# Antibody swaps against sulfur carrier protein ThiS

Target, bacterial sulfur carrier protein ThiS: MEIDVNGERQTMVYPLTVAELLCELAIDPKTVIVERNMKILKREDHGAQSLAEGDVLEIIQMVSGG

Starting antibody Fv, numbered sequentially along each chain: VH: QVQLVQSGAEVKKPGSSVKVSCKASGGSINDYIFSWVRQAPGQGLEWMGWIIPAYDITNYAQKFQGRVIITADESSNTAYMELNSLKSEDTAVYYCAKQRLSGHYPPDGDNTPALNIWGQGTMVTVSS VL: DIVLTQTPLSLPVSLGDQASISCRSSQSVVDSNGNTMLHWYLQKPGQSPKLLIYKVSNRYSGVPDRFSGSGSGTDFTLKISRVEAEDLGVYFCSQTLLFQPITFGAGTKLELK

Computed backbone of the complex, before any changes:
């Protein structure tokens, strides 16, 4: 199964959720905003569904403001 | 095809407040980022702030910090901008506009990282 | 804030001319994922701005191919290969780096000689 993460193709042996993918990438979910298939994904929904073939993810690091 | 329809024109006195609405249709406000941009007569575009409703995060231009409040209501699918302590220089057309987060995928239309869909604008006149 | 400096501020043309508008940013407009977040809009009198070009060079849906965008680093250009009457108005560049204030250039008025 192949997905796209931040413009780079990723091959997955089995489907992961967004939450599981963030864990595999060692990304703290509290530090990022995720867009899946051109729609912003609420943090509470990161664990709800497995990623599918051809999914497109954008993961953006939140910058701390003053 | 998201569409943004704004509330009607308002005339306000100095020192008062205005709250402009921006109702979305054709999509959920939780899918996108919404900005407020104003334009004084004969002037350029001035960004006021944005909201990411899905994360309840706002970002305000320094000039408006402390005077502007941007909110979103999922149940009515509407974003709001409230500007307090109005002055005559706040006379402007106020626009809402949507964008998505970012992308390496050029979609064939309405989902770009730019402000691609704009409301029709709301004229706010501040006069004594 | 990232300052965008447009030149010229006024560009008188004849129909059929090529037009070129410059936008220079005070610092990088590349986001953390490598996207160059520089865009171009056209605003006609009494209308909302309309997106023409996003991410430097991508034409938005419905924009004629006589419009092209280019640039690298902090220097960006919008070109119109053959100006038509419907192209008259004010052109703005803008940047949309997510966690910085969104900013606009001052505008370039494309008008008939």
């Amino acid at each position: 199964m192949e997905i796209d993460v931040n413009g780079e193709r990723q091959t997955m042996v089995y489907p992961l959720t967004v939450a599981e993918l963030l864990c595999e990438l060692a990304i703290d979910p509290k530090t990022v905003i995720v867009e899946r298939n051109m729609k912003i994904l609420k943090r509470e929904d990161h664990g709800a569904q497995s990623l599918a073939e051809g999914d497109v993810l954008e993961i953006i690091q939140m910058v701390s403001g003053g | 095809q998201v569409q943004l329809v704004q509330s009607g024109a308002e005339v306000k006195k100095p020192g008062s407040s205005v709250k402009v609405s921006c109702k979305a249709s054709g999509g959920s406000i939780n899918d996108y980022i919404f900005s407020w941009v104003r334009q004084a007569p004969g002037q350029g575009l001035e960004w006021m702030g944005w909201i990411i409703p899905a994360y309840d995060i706002t970002n305000y231009a320094q000039k408006f910090q402390g005077r502007v409040i941007i909110t979103a209501d999922e149940s009515s699918n509407t974003a709001y901008m409230e500007l307090n302590s109005l002055k005559s220089e706040d006379t402007a057309v106020y626009y809402c506009a949507k964008q998505r987060l970012s992308g390496h995928y050029p979609p064939d239309g309405d989902n770009t990282p730019a402000l691609n869909i704009w409301g029709q604008g709301t004229m706010v006149t501040v006069s004594s | 804030d990232i300052v965008l400096t447009q030149t010229p501020l006024s560009l008188p043309v004849s129909l059929g001319d090529q037009a070129s508008i410059s936008c220079r940013s005070s610092q990088s407009v590349v986001d953390s994922n490598g996207n160059t977040m520089l865009h171009w809009y056209l605003q006609k009198p009494g209308q909302s701005p309309k997106l023409l070009i996003y991410k430097v060079s991508n034409r938005y849906s419905g924009v004629p191919d006589r419009f092209s965008g280019s640039g690298s680093g902090t220097d960006f250009t919008l070109k119109i290969s053959r100006v038509e009457a419907e192209d008259l108005g004010v052109y703005f560049c803008s940047q949309t780096l997510l966690f910085q204030p969104i900013t606009f250039g001052a505008g370039t008025k494309l008008e008939l000689k």

The structures and binding effects described here may be plausible, but all are computed rather than measured.

## Light L98Q

Q: Light Leu98, in CDR-L3, only grazes target Ile33 and Ile60. What happens when it becomes glutamine?

A: The design comes out ahead in the prediction and becomes the current lead. Light Gln98 makes no lasting contact with ThiS, and some heavy-chain contacts disappear, so the interface does not explain the gain.

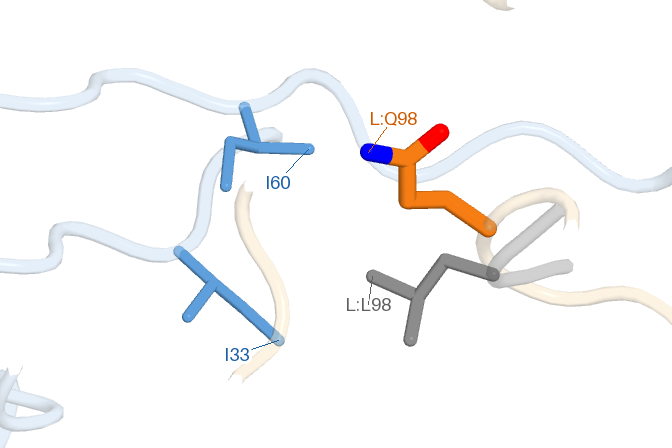
Light L98Q beside target Ile33 and Ile60, with the old side chain gray, the new one orange and target residues blue. Only one of the repeated predictions is pictured each time, with dashes for its possible hydrogen bonds; only those that persist from model to model count as bonds in the text.

## Light N33Y

Q: In the current lead, light Asn33 of CDR-L1 just brushes target Glu58. How does tyrosine compare?

A: It brings a predicted gain and is carried forward. Light Tyr33 rests against target Ile60 and hydrogen-bonds to the backbone of target Gln61. Tyrosine probably suits this spot because it offers both a ring for nonpolar packing and a polar tip.

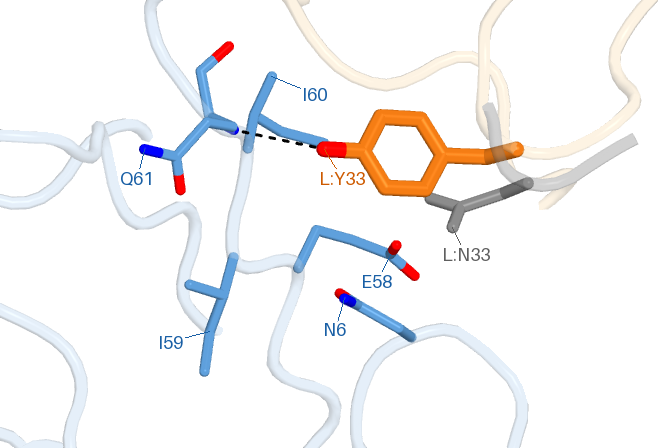
Light N33Y with target Asn6, Glu58, Ile60 and Gln61.

## Heavy Y55I + R100H

Q: Heavy Tyr55, in CDR-H2, lies against target Ile33 and the stretch from Ile40 to Arg43, hydrogen-bonding to target His46 and the backbones of Val34 and Leu41. Heavy Arg100, in CDR-H3, forms a salt bridge with target Glu35 and touches Met38. What if they become isoleucine and histidine, respectively?

A: The pair is expected to reduce affinity and is dropped. Heavy Ile55 retains only target Ile33, and heavy His100 only target Met38. The missing hydrogen bonds and salt bridge could both matter, but this design cannot separate them.

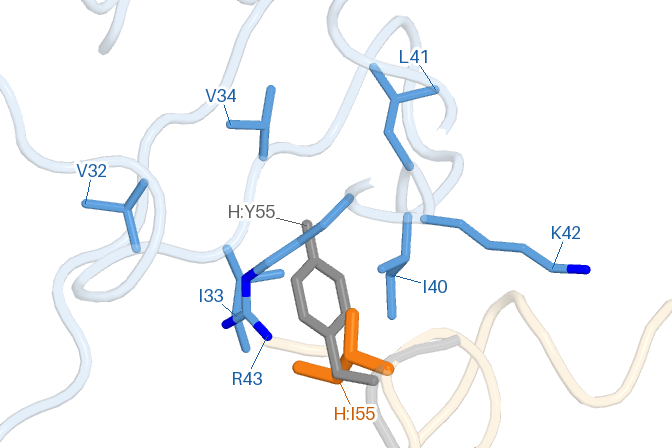
Heavy Y55I with target Ile33, Val34 and Ile40 through Arg43.

## Heavy R100Y

Q: Suppose only heavy Arg100, the partner of target Glu35 and Met38, changes. How does tyrosine fare?

A: The predicted loss is large. Heavy Tyr100 still meets target Met38, but a neutral ring cannot form the salt bridge to Glu35. That charge pairing appears to be worth more than the contacts gained elsewhere.

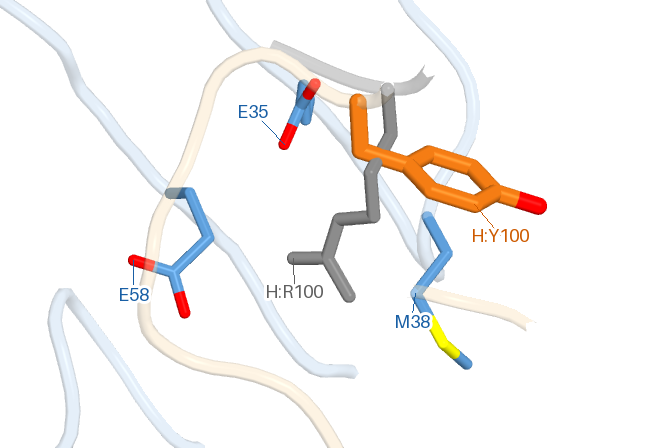
Heavy R100Y near target Glu35, Met38 and Glu58.

## Light F99S

Q: Light Phe99, in CDR-L3, sits against target Ile33, Ile60 and Met62. What does serine do here?

A: The design comes out far behind in the prediction. Light Ser99 has no stable hold on ThiS, and light Tyr33 loses its hydrogen bond to target Gln61. Serine is probably too small and polar to cover this hydrophobic patch.

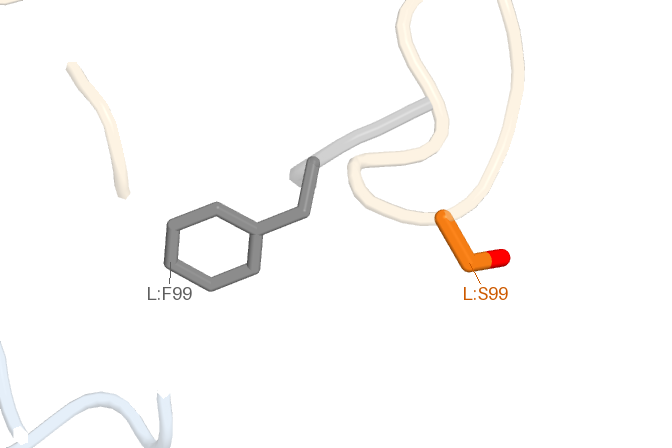
Light F99S, with the old binder overlaid on the new pose and no target residue near enough to draw.

## Heavy H104Y

Q: Heavy His104, in CDR-H3, touches target Gly7 and Glu58 and hydrogen-bonds to the latter. What follows from a swap to tyrosine?

A: A predicted loss, so the current lead stands. Heavy Tyr104 leans on target Asn6 and Glu58 without the hydrogen bond, suggesting that this carboxylate is better served by a well-placed donor than by a larger ring.

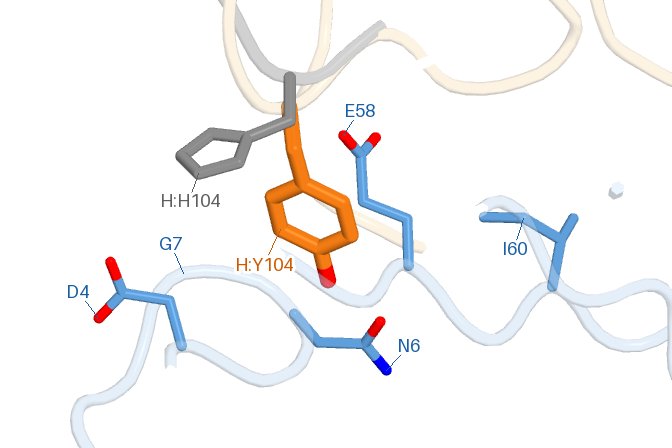
Heavy H104Y among target Asn6, Gly7 and Glu58.

## Heavy N30Q

Q: Heavy Asn30, in CDR-H1, rests on target Lys42. Does lengthening it to glutamine matter?

A: Predicted affinity is essentially unchanged, and the current lead keeps asparagine. Heavy Gln30 meets the same lysine, so either amide seems to serve.

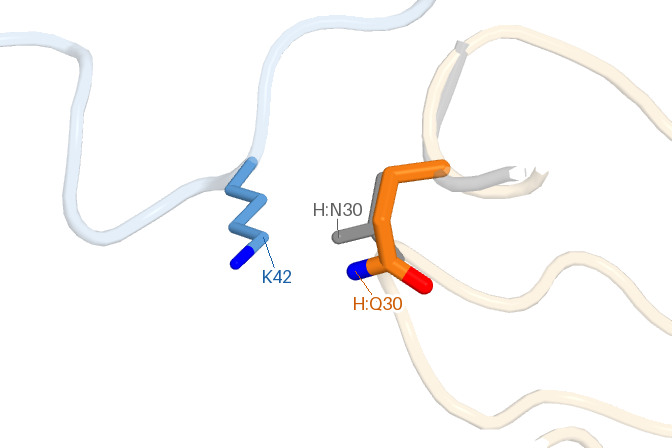
Heavy N30Q next to target Lys42.

## Heavy N111K

Q: Heavy Asn111, in CDR-H3, contacts target Met38. What is the effect of lysine?

A: This swap comes out behind in the prediction. Heavy Lys111 still touches target Met38, and the contacts offer no clear cause. A charge may simply be less welcome beside that nonpolar side chain.

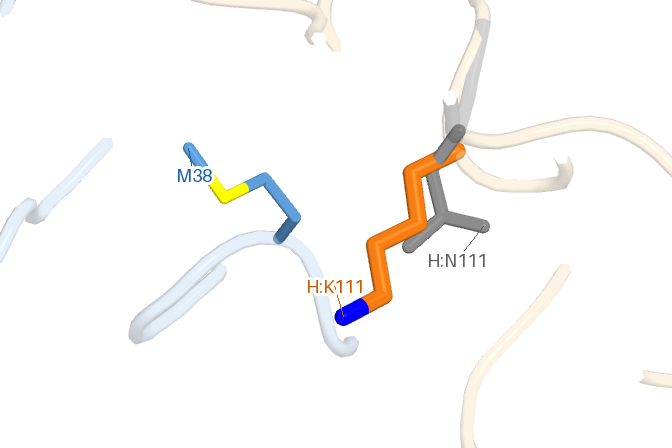
Heavy N111K alongside target Met38.

## Light Y33I

Q: Light Tyr33 covers target Ile60 and hydrogen-bonds to the backbone of Gln61. How does isoleucine do in its place?

A: It is expected to reduce affinity, so tyrosine stays. Light Ile33 gives up those interactions and touches target Asn6 instead. Its shorter reach and lack of a hydroxyl are the likely reasons.

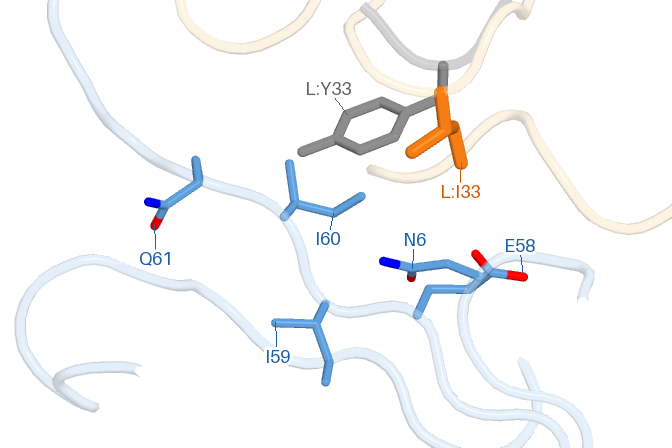
Light Y33I with target Asn6 and Glu58 through Gln61.

## Heavy G109R

Q: Heavy Gly109, in CDR-H3, has no persistent contact with ThiS. What if it becomes arginine?

A: The result is a large predicted loss. Heavy Arg109 finds no steady partner on the target either, while contacts shift in CDR-H2 and CDR-H3. Direct contacts do not explain the drop; perhaps the loop needs glycine's flexibility or small size.

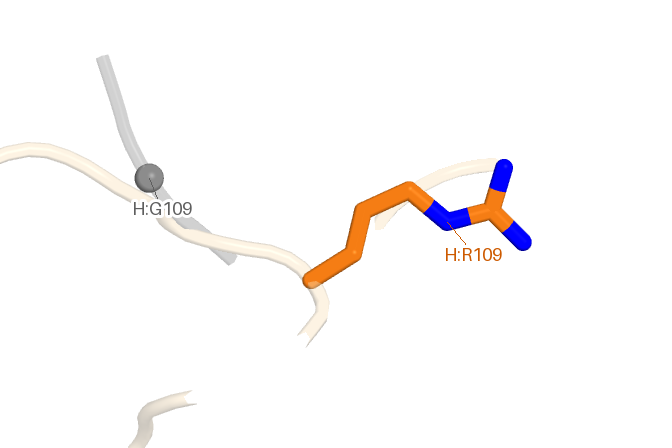
Heavy G109R, with the old binder superimposed on the new pose and no target residue within drawing range.

## Heavy Y32N + Y55S

Q: Heavy Tyr32, in CDR-H1, skims target Met38, Lys39 and Ile40, while heavy Tyr55 packs and hydrogen-bonds around target Leu41. How do asparagine at 32 and serine at 55 perform?

A: Together they fall far behind in the prediction. Heavy Asn32 only grazes target Ile40, and heavy Ser55 scarcely reaches target Ile33 and Ile40. Heavy Asp31 also loses its backbone hydrogen bond to target Ile40, as it did in the earlier design lacking heavy Tyr55. Removing that tyrosine is a likely contributor, though neither swap is tested alone.

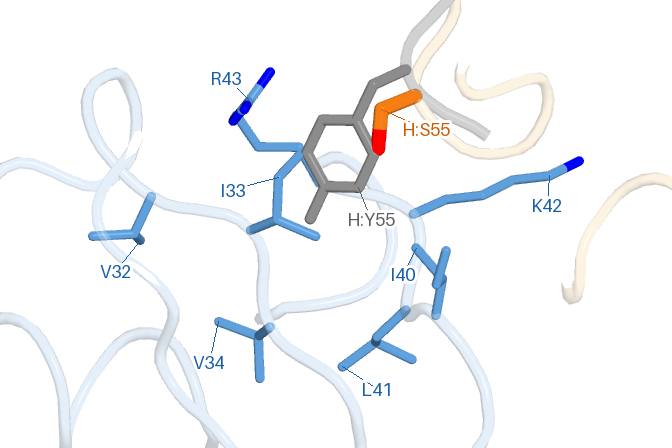
Heavy Y55S with target Ile33, Val34 and Ile40 through Arg43.

## Heavy I52L

Q: Heavy Ile52, in CDR-H2, presses against target Ile33. What changes with its isomer, leucine?

A: Affinity is expected to drop sharply. Heavy Leu52 keeps the contact, but heavy Asp31 lets go of target Lys39 and Ile40, and heavy Ala54 leaves target Lys42. Heavy Arg100 also ends up near the like charge of target Lys39. Moving the side chain's branch point may alter how the surrounding loops sit.

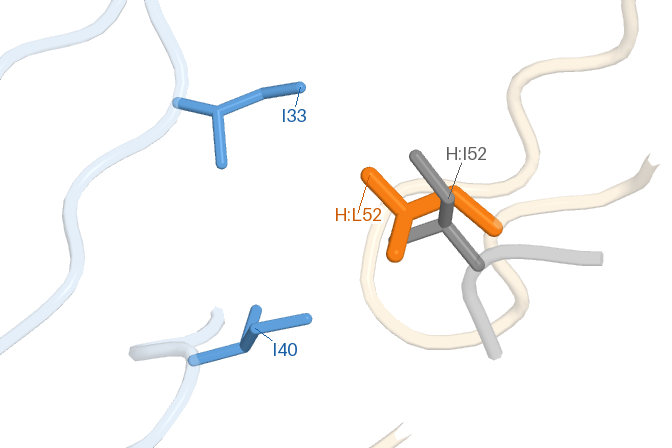
Heavy I52L beside target Ile33 and Ile40.

## Heavy P53N + H104S

Q: Heavy Pro53, in CDR-H2, makes no lasting target contact, while heavy His104 touches target Gly7 and hydrogen-bonds to Glu58. What happens with asparagine at 53 and serine at 104?

A: The pair is expected to enhance affinity, and this design becomes the current lead. Heavy Asn53 stays off the target, and heavy Ser104 preserves the hydrogen bond to target Glu58. Heavy Arg100 adds packing against target Glu35, and heavy Asp108 reaches target Met38. A smaller donor may let CDR-H3 settle closer, but either swap could be responsible.

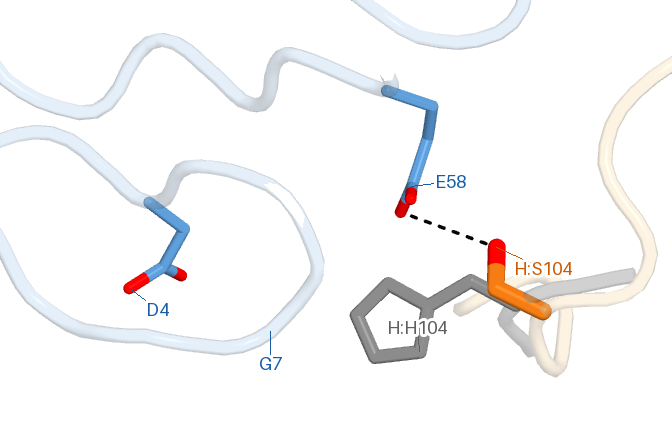
Heavy H104S near target Asp4, Gly7 and Glu58.

## Heavy A54L

Q: Heavy Ala54, in CDR-H2, lies against target Lys42. How does leucine compare?

A: It produces a large predicted loss. Heavy Leu54 touches target Ile40 as well as Lys42, but neighboring heavy Tyr55 loses its hydrogen bonds to target Val34 and His46. The added bulk probably nudges the tyrosine out of position.

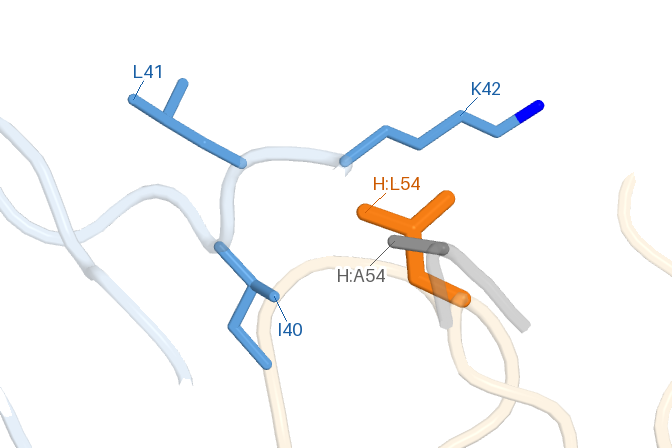
Heavy A54L with target Ile40, Leu41 and Lys42.

## Heavy S104Y

Q: Heavy Ser104 hydrogen-bonds to target Glu58. What does tyrosine do here, now that heavy Asn53 is present?

A: The design comes out behind the current lead in the prediction. Heavy Tyr104 contacts target Gly7 and Glu58 but again lacks the hydrogen bond that histidine and serine make, which likely accounts for the loss.

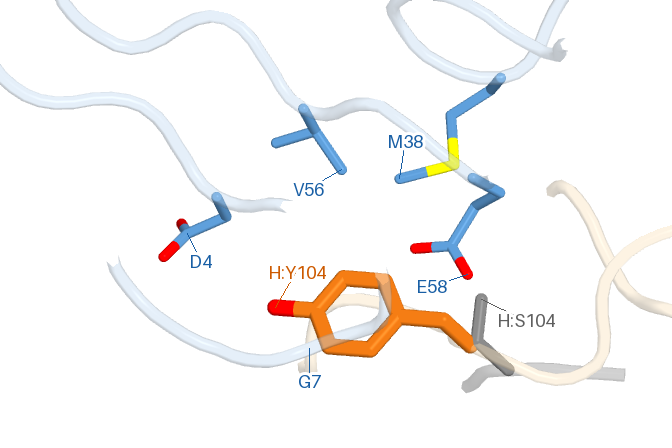
Heavy S104Y among target Asp4, Gly7, Met38, Val56 and Glu58.

## The final design

The best design combines light L98Q + N33Y with heavy P53N + H104S. It comes out far ahead of the start in the prediction, and its interface is modelled with confidence.

Final sequence: VH: QVQLVQSGAEVKKPGSSVKVSCKASGGSINDYIFSWVRQAPGQGLEWMGWIINAYDITNYAQKFQGRVIITADESSNTAYMELNSLKSEDTAVYYCAKQRLSGSYPPDGDNTPALNIWGQGTMVTVSS VL: DIVLTQTPLSLPVSLGDQASISCRSSQSVVDSYGNTMLHWYLQKPGQSPKLLIYKVSNRYSGVPDRFSGSGSGTDFTLKISRVEAEDLGVYFCSQTLQFQPITFGAGTKLELK

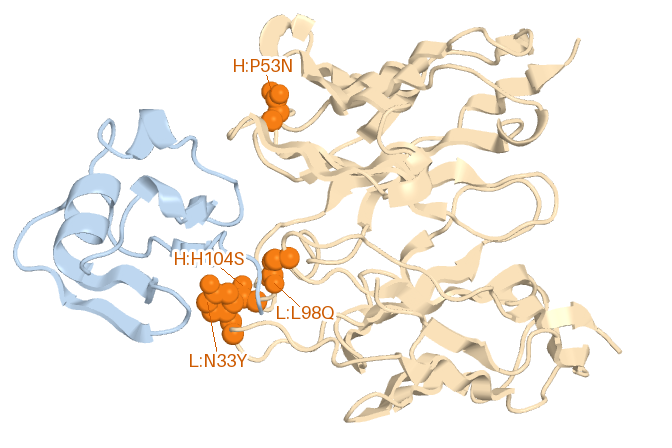
The final complex, with ThiS pale blue, the antibody pale orange and side chains that differ from the start as orange spheres.

## What ThiS wants from a binder

The predictions favor aromatic side chains on the target's nonpolar surfaces. Light Phe99 covers target Ile33, Ile60 and Met62. Where backbone hydrogen bonds are also within reach, tyrosine fits: light Tyr33 by target Gln61, and heavy Tyr55 by target Val34 and Leu41, although heavy Tyr55 is only ever replaced alongside another swap.

The target's acidic residues appear to want specific partners: a positive charge at heavy 100 for Glu35, and a well-placed hydrogen-bond donor, serine or histidine, at heavy 104 for Glu58. At the margins, glutamine is preferred to leucine at light 98, and either amide works at heavy 30.

The predictions also favor keeping the residues that seem to position the loops: heavy Ile52, Ala54 and Gly109. They argue against bulky replacements at heavy 54 and 109, leucine at heavy 52, tyrosine at heavy 100 or 104, and lysine at heavy 111. Extra packing looks like a poor trade here when it costs an existing hydrogen bond or salt bridge.